Mutations in an antibody Fv against an AlpA family phage regulatory protein

The target is an AlpA family phage regulatory protein from Nitrobacteraceae, possibly one domain of it: MSVANPEFLLPTEVEKITRLRDPTRQRMEKRGLFPRRIRISPHRFGWRCTEINAWVADPEGWAKRPGGR

The starting Fv, numbered sequentially along each chain, is: VH: QVQLVESGGVVVQPGGSLRLSCAASGFTFLFYFMHWVRQAPGKGLEWVSLIDMMSDIIHYSDSVKGRFTISRDNSKNSLYLQMNSLRTEDTALYYCAKLNMGLGGRQYFGAWGQGTLVTVSS VL: QSVLTQPPSASGTPGQRVTISCSGSSAIGSGSSINWYQHLPGTAPKLLIYSNDKRASGVPDRFSGSKSGTSASLAISGLQSEDEADYYCAARDRKGRMVFGGGTKLTVL

Predicted starting complex, target first:
Amino acid sequence: MSVANPEFLLPTEVEKITRLRDPTRQRMEKRGLFPRRIRISPHRFGWRCTEINAWVADPEGWAKRPGGR
Amino acid sequence: QVQLVESGGVVVQPGGSLRLSCAASGFTFLFYFMHWVRQAPGKGLEWVSLIDMMSDIIHYSDSVKGRFTISRDNSKNSLYLQMNSLRTEDTALYYCAKLNMGLGGRQYFGAWGQGTLVTVSS
Amino acid sequence: QSVLTQPPSASGTPGQRVTISCSGSSAIGSGSSINWYQHLPGTAPKLLIYSNDKRASGVPDRFSGSKSGTSASLAISGLQSEDEADYYCAARDRKGRMVFGGGTKLTVL
């Protein structure tokens, strides 16, 4: 898990990768500028690892895609 | 192409104030952390300050904390550094730098300006 | 505080291989990403190496980076006169602040 790309990233993992705190990510998500969080269990939210990877590689391209995902 | 152009560097007396600007073009400014880095004459590069894309995370080096204020205006694609209580040791070429993000903490400065010179002397 | 230590100078003759070290246990751990910048007098700094060993676009393959334990190295093979410059290693700390080494002045003899 730690050396592979997991399917989902937790908020703390996304903060380590992006250096953005959750309120900032939330503001950007609402504007379609950051991958949307999803519910992964009854009490937990996360992000698809593939979407976070796509965003960090090219946030401009990510935001211009239809649907902003 | 990505461009960063600093301006506002002049000669100023100790205790004075100065505001530097950095105009960004060729990329979507709002997506990137921006940094100031300086180089005093005969010295190495010294990181000064950073600001995230929403001005939520701001950090300063200990040498400037309390005297300098970083800010940005995303509608104008501009980064600023307000420098107060200037000292002779603040004399340096000040660079604006764009932080690129990458997987696994692959953060690096992918673009730099040519710098603007601040001279603090009597 | 300089947590990244570089030799203040290095030298070589054209065609030789030169290495520049960068050390610092707290800044160069197993999870660290070390970058190298070239700074030619009168120009902006230029990214050479990111993520320890990845060359930036347009950087000749004679520049290479490596990291082992708490030490990182920039190697320049086939040294050329235009390589005369200052070289900085850099890493980010836990708050995302960039920490630069003290720099190495490379002289091509």
């Amino acid at each position: 898990m730690s050396v592979a790309n997991p399917e989902f990233l937790l908020p703390t993992e996304v903060e380590k990768i992006t250096r953005l705190r959750d309120p900032t990510r939330q503001r950007m998500e609402k504007r379609g500028l950051f991958p949307r969080r999803i519910r992964i269990s009854p009490h937990r939210f996360g992000w698809r690892c593939t979407e976070i990877n796509a965003w960090v590689a090219d946030p401009e391209g990510w935001a211009k895609r239809p649907g902003g995902r | 192409q990505v461009q960063l152009v600093e301006s506002g560097g002049v000669v100023v007396q100790p205790g004075g104030s100065l505001r530097l600007s950095c105009a960004a073009s060729g990329f979507t400014f709002l997506f990137y952390f921006m940094h100031w880095v300086r180089q005093a004459p005969g010295k190495g590069l010294e990181w000064v300050s950073l600001i995230d894309m929403m001005s939520d995370i701001i950090h300063y080096s200990d040498s400037v904390k309390g005297r300098f204020t970083i800010s940005r205006d995303n509608s104008k694609n501009s980064l600023y550094l307000q420098m107060n209580s200037l000292r002779t040791e603040d004399t340096a070429l000040y660079y604006c730098a764009k932080l690129n993000m990458g997987l696994g903490g692959r953060q690096y400065f992918g673009a730099w300006g040519q710098g603007t010179l601040v001279t603090v002397s009597s | 505080q300089s947590v990244l230590t570089q030799p203040p100078s290095a030298s070589g003759t054209p065609g030789q291989r030169v290495t520049i070290s960068c050390s610092g246990s707290s800044a160069i751990g197993s999870g660290s990403s070390i970058n190298w910048y070239q700074h030619l007098p009168g120009t902006a700094p230029k990214l050479l190496i990111y993520s320890n060993d990845k060359r930036a676009s347009g950087v000749p393959d004679r520049f290479s980076g490596s990291k082992s334990g708490t030490s990182a190295s920039l190697a320049i093979s086939g040294l050329q006169s235009e390589d005369e410059a200052d070289y900085y290693c850099a890493a980010r700390d836990r708050k995302g602040r960039m920490v630069f080494g003290g720099g190495t002045k490379l002289t091509v003899l």

All structures and binding effects described here are computed predictions rather than measurements.

The first trial puts threonine in place of heavy-chain Ile57 and leucine in place of heavy-chain Met101. Following these mutations, the complex shows greatly improved predicted binding. In CDR-H3, Leu101 keeps methionine's contact with target Thr18 and adds target Trp55. In CDR-H2, Thr57 only grazes target Arg19 and Arg21, where isoleucine rested against Arg21. Nearby, heavy-chain Asp52, Met53 and Asp56 gain packing against target Leu20, Trp55 and Thr24, respectively. Closer nonpolar packing may explain the gain, though neither mutation is tested alone. This design becomes the reference.

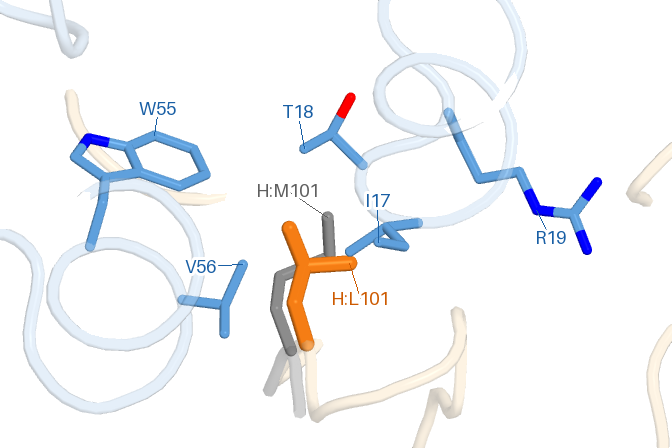
Leucine (orange) in place of heavy-chain Met101 (gray), with target residues including Thr18 and Trp55 in blue. Each close-up shows one of several predicted models, with close polar atoms joined by dashes; the text follows the consensus of the predictions, so the two can differ.

Next come leucine in place of heavy-chain Phe27 and arginine in place of heavy-chain Leu101. Predicted binding of the target deteriorates sharply, and both are dropped. No reliable bound arrangement emerges, so there are no new contacts to interpret. Phe27 only brushed target Glu60 but may support CDR-H1, while Leu101 lay against target Thr18 and Trp55. Either change could be responsible.

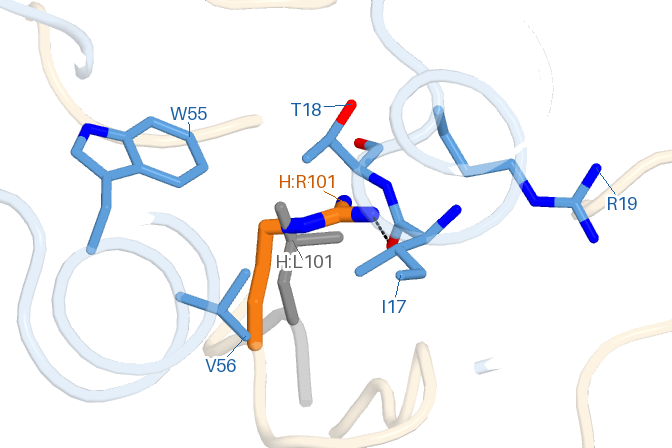
Arginine in place of heavy-chain Leu101, near target Thr18, Arg19 and Trp55.

With aspartate in place of heavy-chain Thr28, lysine in place of heavy-chain Leu101 and proline in place of light-chain Arg92, modelled binding holds about steady. Asp28 keeps the backbone hydrogen bond to target Glu60 but brings a like charge beside it. Lys101 packs against target Thr18 and Val56, presumably through its hydrocarbon stem. Pro92 removes a positive charge near target Arg19, which gains a backbone hydrogen bond with light-chain Arg94. Gains and losses may cancel, and the reference stays.

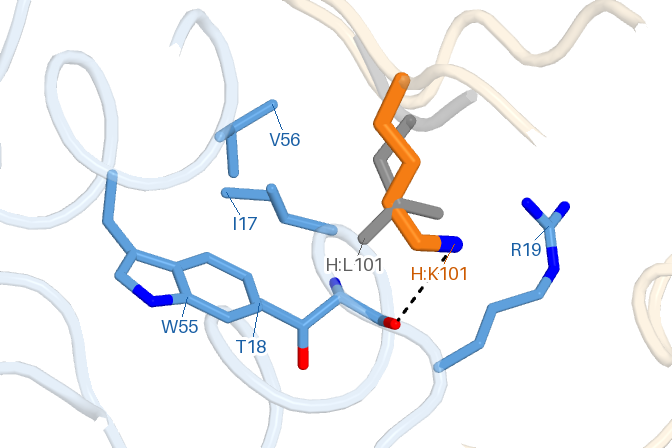
Lysine in place of heavy-chain Leu101, near target Thr18, Trp55 and Val56.

Introducing isoleucine in place of Leu30, leucine in place of Met54 and isoleucine in place of Gln107, all in the heavy chain, increases predicted affinity. Ile30 meets target Leu33 as leucine did. Leu54 still lies against target Thr24, Arg27 and Met28 but gives up Arg31. Ile107 has no persistent contact here, where glutamine skimmed target Arg19. These contacts do not explain the gain, although leucine's lower flexibility than methionine could help. All three mutations enter the reference.

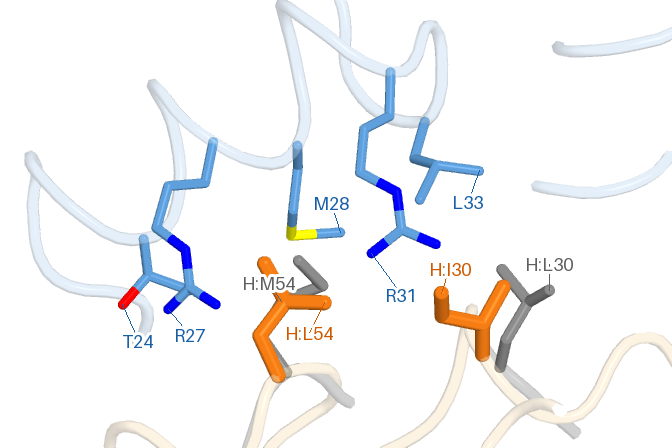
Leucine in place of heavy-chain Met54 and isoleucine in place of heavy-chain Leu30, with target Thr24, Arg27, Met28 and Leu33.

Following a single mutation, glutamate in place of light-chain Arg92, the complex shows improved predicted binding. This CDR-L3 arginine sat close to target Arg19, positive against positive, and glutamate forms a salt bridge there instead. Heavy-chain Phe31 also picks up target Trp55. The gain belongs to this one mutation, most likely because repulsion becomes attraction, and Glu92 joins the reference.

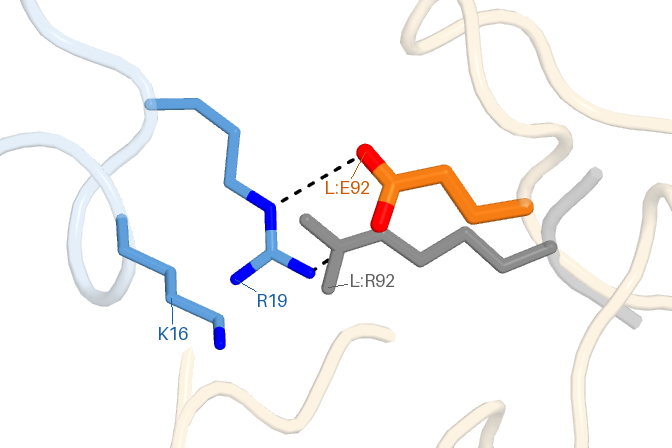
Glutamate in place of light-chain Arg92, with target Lys16 and Arg19.

The next trial combines phenylalanine in place of Leu54, proline in place of Gly102 and alanine in place of Leu103 in the heavy chain. Computed binding deteriorates greatly, and the set is discarded. Phe54 keeps leucine's partners and reaches target Arg31, while Ala103 loses target Asn53 and, like Pro102, only brushes target Val56. Heavy-chain Tyr32 loses its packing against target Pro59 and Glu60, and heavy-chain Asp52 leaves target Leu20. The bulky ring or a proline-constrained CDR-H3 may shift the whole fit, outweighing a few new contacts.

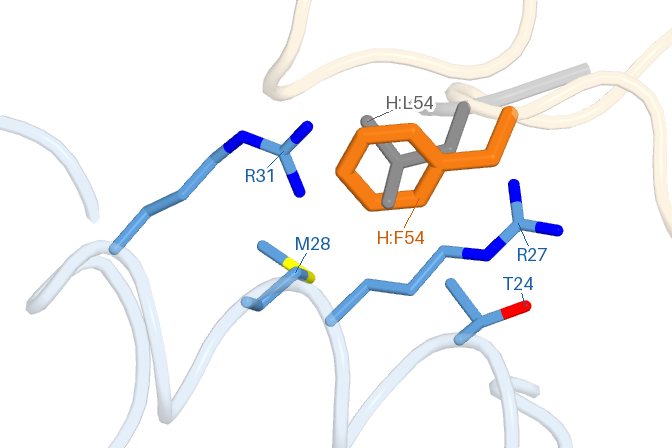
Phenylalanine in place of heavy-chain Leu54, with target Thr24, Arg27, Met28 and Arg31.

With only proline in place of heavy-chain Leu103, binding holds steady in the model. Proline gives up target Asn53 and just grazes target Val56. Heavy-chain Phe31 loses target Trp55, and heavy-chain Leu101 loses target Thr18. The leucine at 103 appears dispensable, but the reference keeps it.

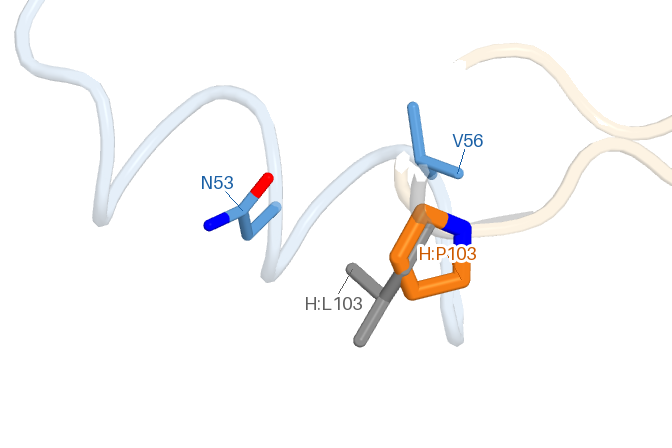
Proline in place of heavy-chain Leu103, near target Asn53 and Val56.

Introducing threonine in place of Ile30, histidine in place of Phe31 and tyrosine in place of Asp56 into the heavy chain greatly decreases predicted affinity. The complex cannot be placed with confidence, and none of the mutations is kept. In the reference, Ile30 touches target Leu33, and Phe31 lies against target Leu33, Trp55, Pro59, Glu60 and Ala63. More polar side chains plausibly suit this largely hydrophobic patch poorly. Tyrosine also removes the charge that paired Asp56 with target Arg27, so the cause is not isolated.

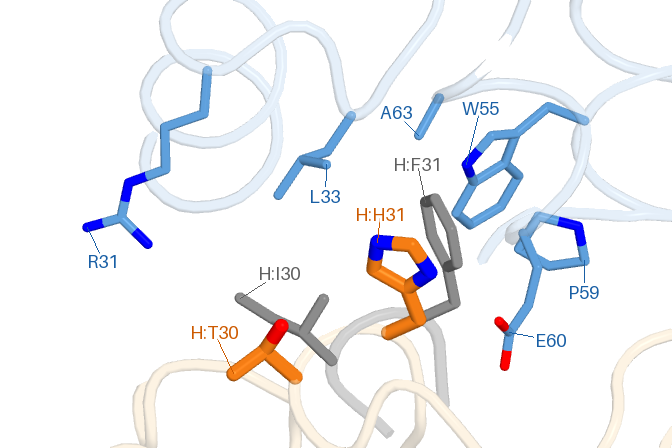
Histidine in place of heavy-chain Phe31 and threonine in place of heavy-chain Ile30, near target Leu33, Trp55 and Pro59.

Following threonine in place of heavy-chain Asp56, the complex shows essentially unchanged predicted binding. Threonine preserves the hydrogen bond to target Thr24 but loses the packing against it and the salt bridge with target Arg27. That bridge therefore seems to add little over a small polar side chain. The reference retains Asp56.

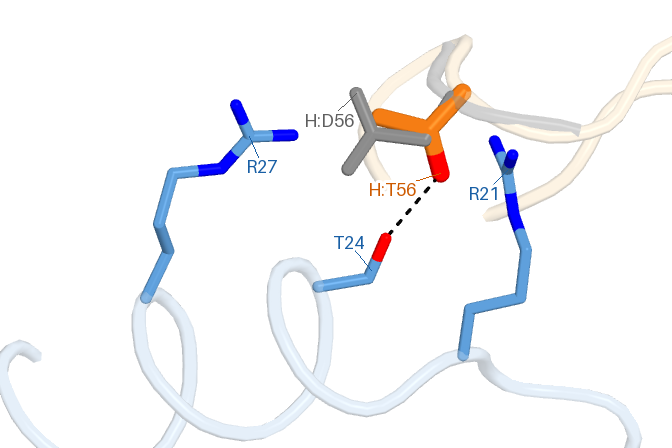
Threonine in place of heavy-chain Asp56, with target Thr24 and Arg27.

After phenylalanine in place of heavy-chain Leu103, modelled binding of the target remains comparable. The ring keeps target Asn53 and extends to target Ala57, but the added contact brings no clear benefit, and the mutation is not adopted.

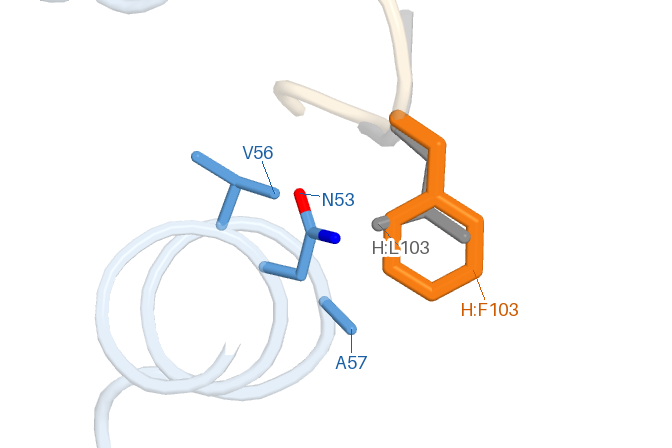
Phenylalanine in place of heavy-chain Leu103, with target Asn53, Val56 and Ala57.

Another heavy-chain trial puts isoleucine in place of Phe31, asparagine in place of Asp56 and serine in place of Gly102. Predicted binding drops, and the reference stands. Ile31 gains target Met28 but loses Trp55 and Ala63. Asn56 keeps the hydrogen bond to target Thr24 without the salt bridge, and Ser102 skims target Val56 as glycine did. Heavy-chain Thr28 trades packing for a hydrogen bond to target Glu60, and heavy-chain Asp52 leaves target Leu20 and hydrogen-bonds to target Thr24. Since threonine at 56 shed the same bridge without a clear cost, the missing aromatic ring is the likelier cause, though this is not tested alone.

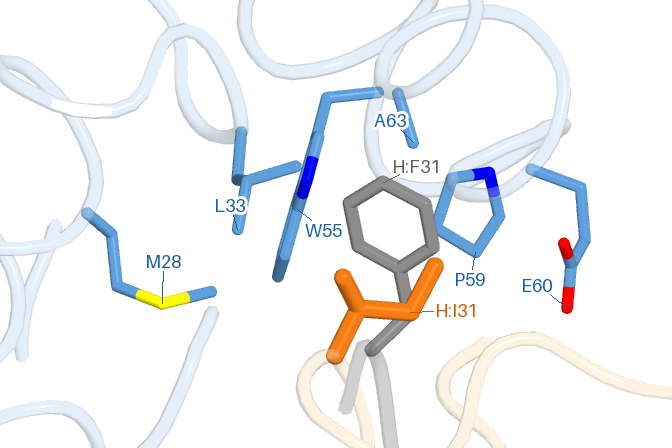
Isoleucine in place of heavy-chain Phe31, with target Met28, Leu33, Trp55 and Pro59.

Introducing lysine in place of heavy-chain Leu101 and phenylalanine in place of heavy-chain Leu103 leaves predicted affinity about the same. Lys101 holds target Thr18 and Val56 but not Trp55, and Phe103 only grazes target Asn53. Position 101 again accommodates lysine, probably because its stem can pack much as leucine does. Neither mutation is kept.

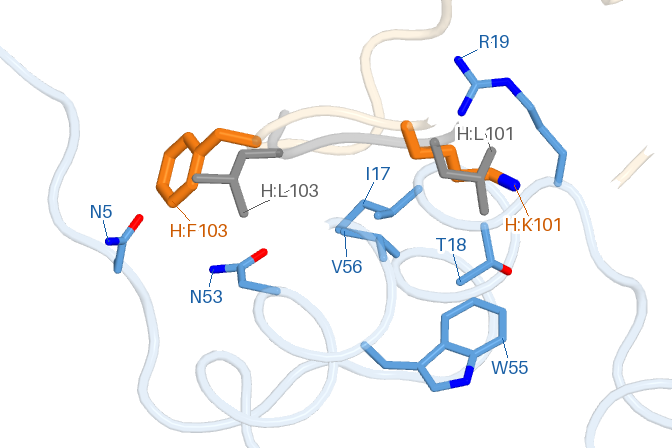
Lysine and phenylalanine in place of heavy-chain Leu101 and Leu103, near target Thr18, Asn53 and Val56.

Following histidine in place of heavy-chain Leu103, predicted binding is unchanged. Histidine makes no lasting target contact, and the heavy-chain contacts of Phe31 with target Trp55 and Leu101 with target Thr18 lapse, as with proline. Position 103 looks peripheral, and leucine stays.

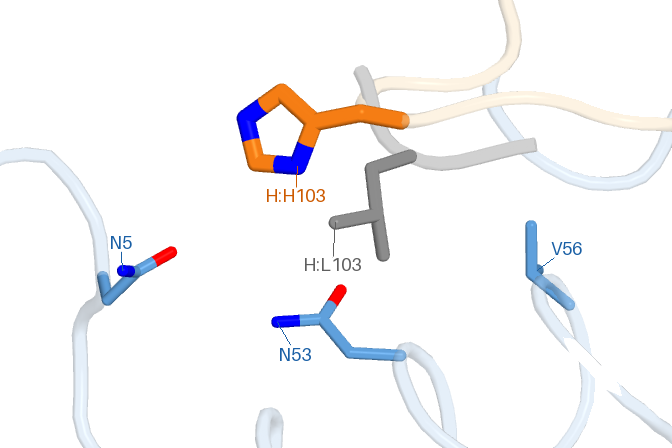
Histidine in place of heavy-chain Leu103, near target Asn53 and Val56.

After proline in place of Met53, alanine in place of Gly102 and lysine in place of Arg106 in the heavy chain, computed binding remains comparable. Pro53 keeps target Leu20 and Met28 but falls short of Trp55, so a compact nonpolar ring seems sufficient. Ala102 and Lys106 only skim target Val56 and Arg19, respectively, like their predecessors. The reference is unchanged.

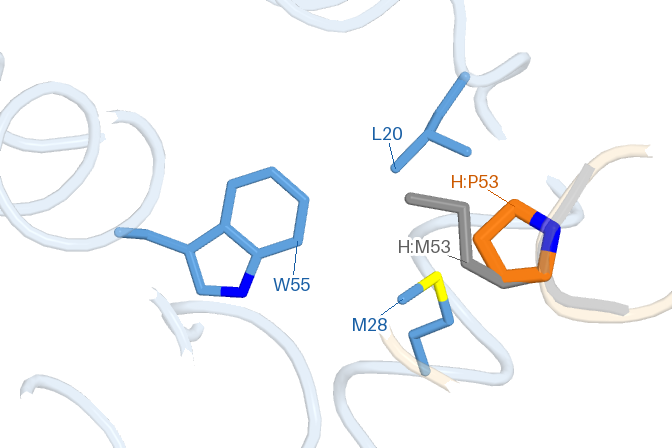
Proline in place of heavy-chain Met53, with target Leu20, Met28 and Trp55.

With leucine in place of Phe31, valine in place of Leu54 and glutamate in place of Leu101 in the heavy chain, modelled binding drops steeply. Leu31 loses target Trp55 and Ala63, the shorter Val54 loses target Met28, and Glu101 merely brushes target Thr18, Arg19 and Val56. Heavy-chain Asp56 also loses its hydrogen bond to target Thr24. Thinner packing at all three sites probably adds up, and the set is rejected.

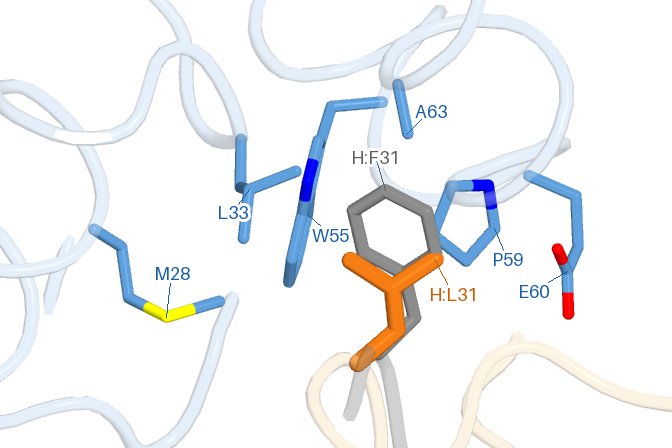
Leucine in place of heavy-chain Phe31, with target Leu33, Trp55, Pro59 and Ala63.

Introducing phenylalanine in place of heavy-chain Leu101 leaves predicted affinity about where it was. The ring keeps target Thr18 and Val56 and exchanges Trp55 for Arg19, while heavy-chain Phe31 and Leu103 lose target Trp55 and Asn53, respectively. Extra bulk seems to redistribute packing without improving it, so Leu101 remains.

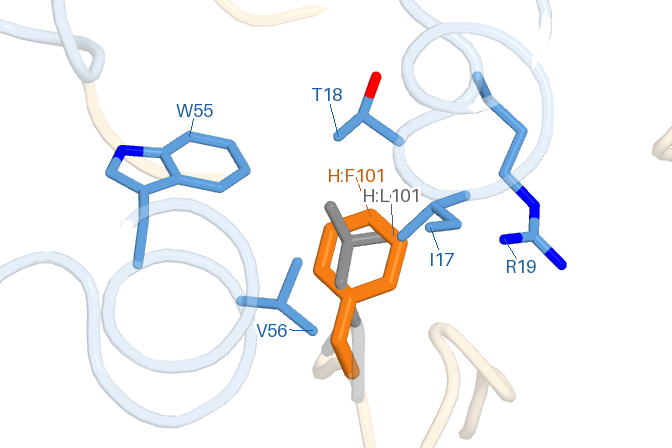
Phenylalanine in place of heavy-chain Leu101, with target Thr18, Arg19, Trp55 and Val56.

Following proline in place of heavy-chain Met53 and valine in place of heavy-chain Leu99, the complex shows unchanged predicted binding. Pro53 again keeps target Leu20 and Met28 without Trp55, and neither residue at 99 steadily touches the target. Heavy-chain Leu101 loses target Thr18 and Trp55, yet the contacts do not reveal why this costs so little. Neither mutation is carried forward.

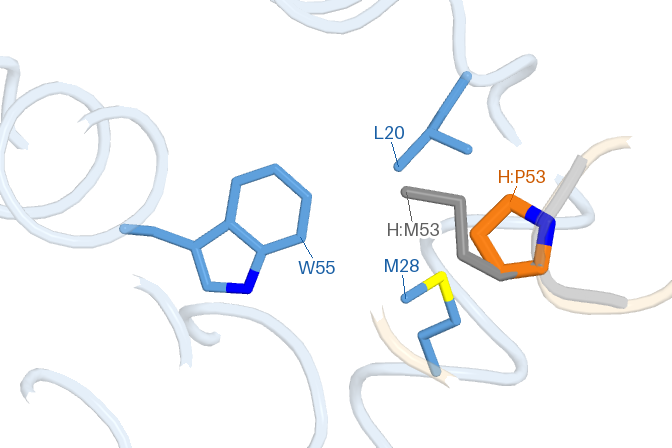
Proline in place of heavy-chain Met53, near target Leu20, Met28 and Trp55.

The best design overall is the reference, with heavy-chain Ile30, Leu54, Thr57, Leu101 and Ile107 and light-chain Glu92. It has a confidently modelled interface and is predicted to bind far better than the start: VH: QVQLVESGGVVVQPGGSLRLSCAASGFTFIFYFMHWVRQAPGKGLEWVSLIDMLSDTIHYSDSVKGRFTISRDNSKNSLYLQMNSLRTEDTALYYCAKLNLGLGGRIYFGAWGQGTLVTVSS VL: QSVLTQPPSASGTPGQRVTISCSGSSAIGSGSSINWYQHLPGTAPKLLIYSNDKRASGVPDRFSGSKSGTSASLAISGLQSEDEADYYCAAEDRKGRMVFGGGTKLTVL

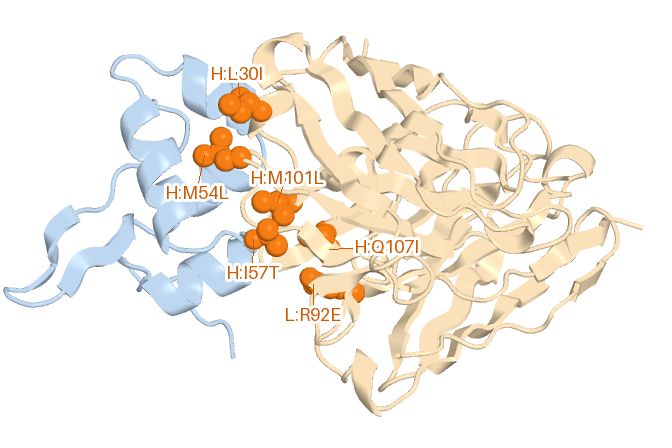
The final complex, with the target in pale blue, the binder in pale orange and side chains that differ from the start as orange spheres.

The predictions favor broad nonpolar packing by the heavy chain. Phe31 covers the target patch around Leu33, Trp55 and Pro59, and every design replacing it fares worse, though always with other mutations. Beside it, heavy-chain Thr28 and Tyr32 hydrogen-bond to target Glu60. Heavy-chain 53 suits a nonpolar residue against target Leu20 and Met28, and leucine suits 54, where the phenylalanine and valine designs both fall. At heavy-chain 101, leucine fits against target Thr18, Trp55 and Val56, with lysine and phenylalanine tolerated. Heavy-chain 56 accepts aspartate or threonine as a hydrogen-bond partner for target Thr24, while 103 varies with little effect.

The clearest single preference is glutamate at light-chain 92 opposite target Arg19, which heavy-chain Phe33, Gly105 and Ile107 also contact in the final model. The predictions argue against a positive charge at light-chain 92 and, less firmly, against removing the phenyl ring at heavy-chain 31, putting arginine or glutamate at heavy-chain 101, or putting proline at heavy-chain 102.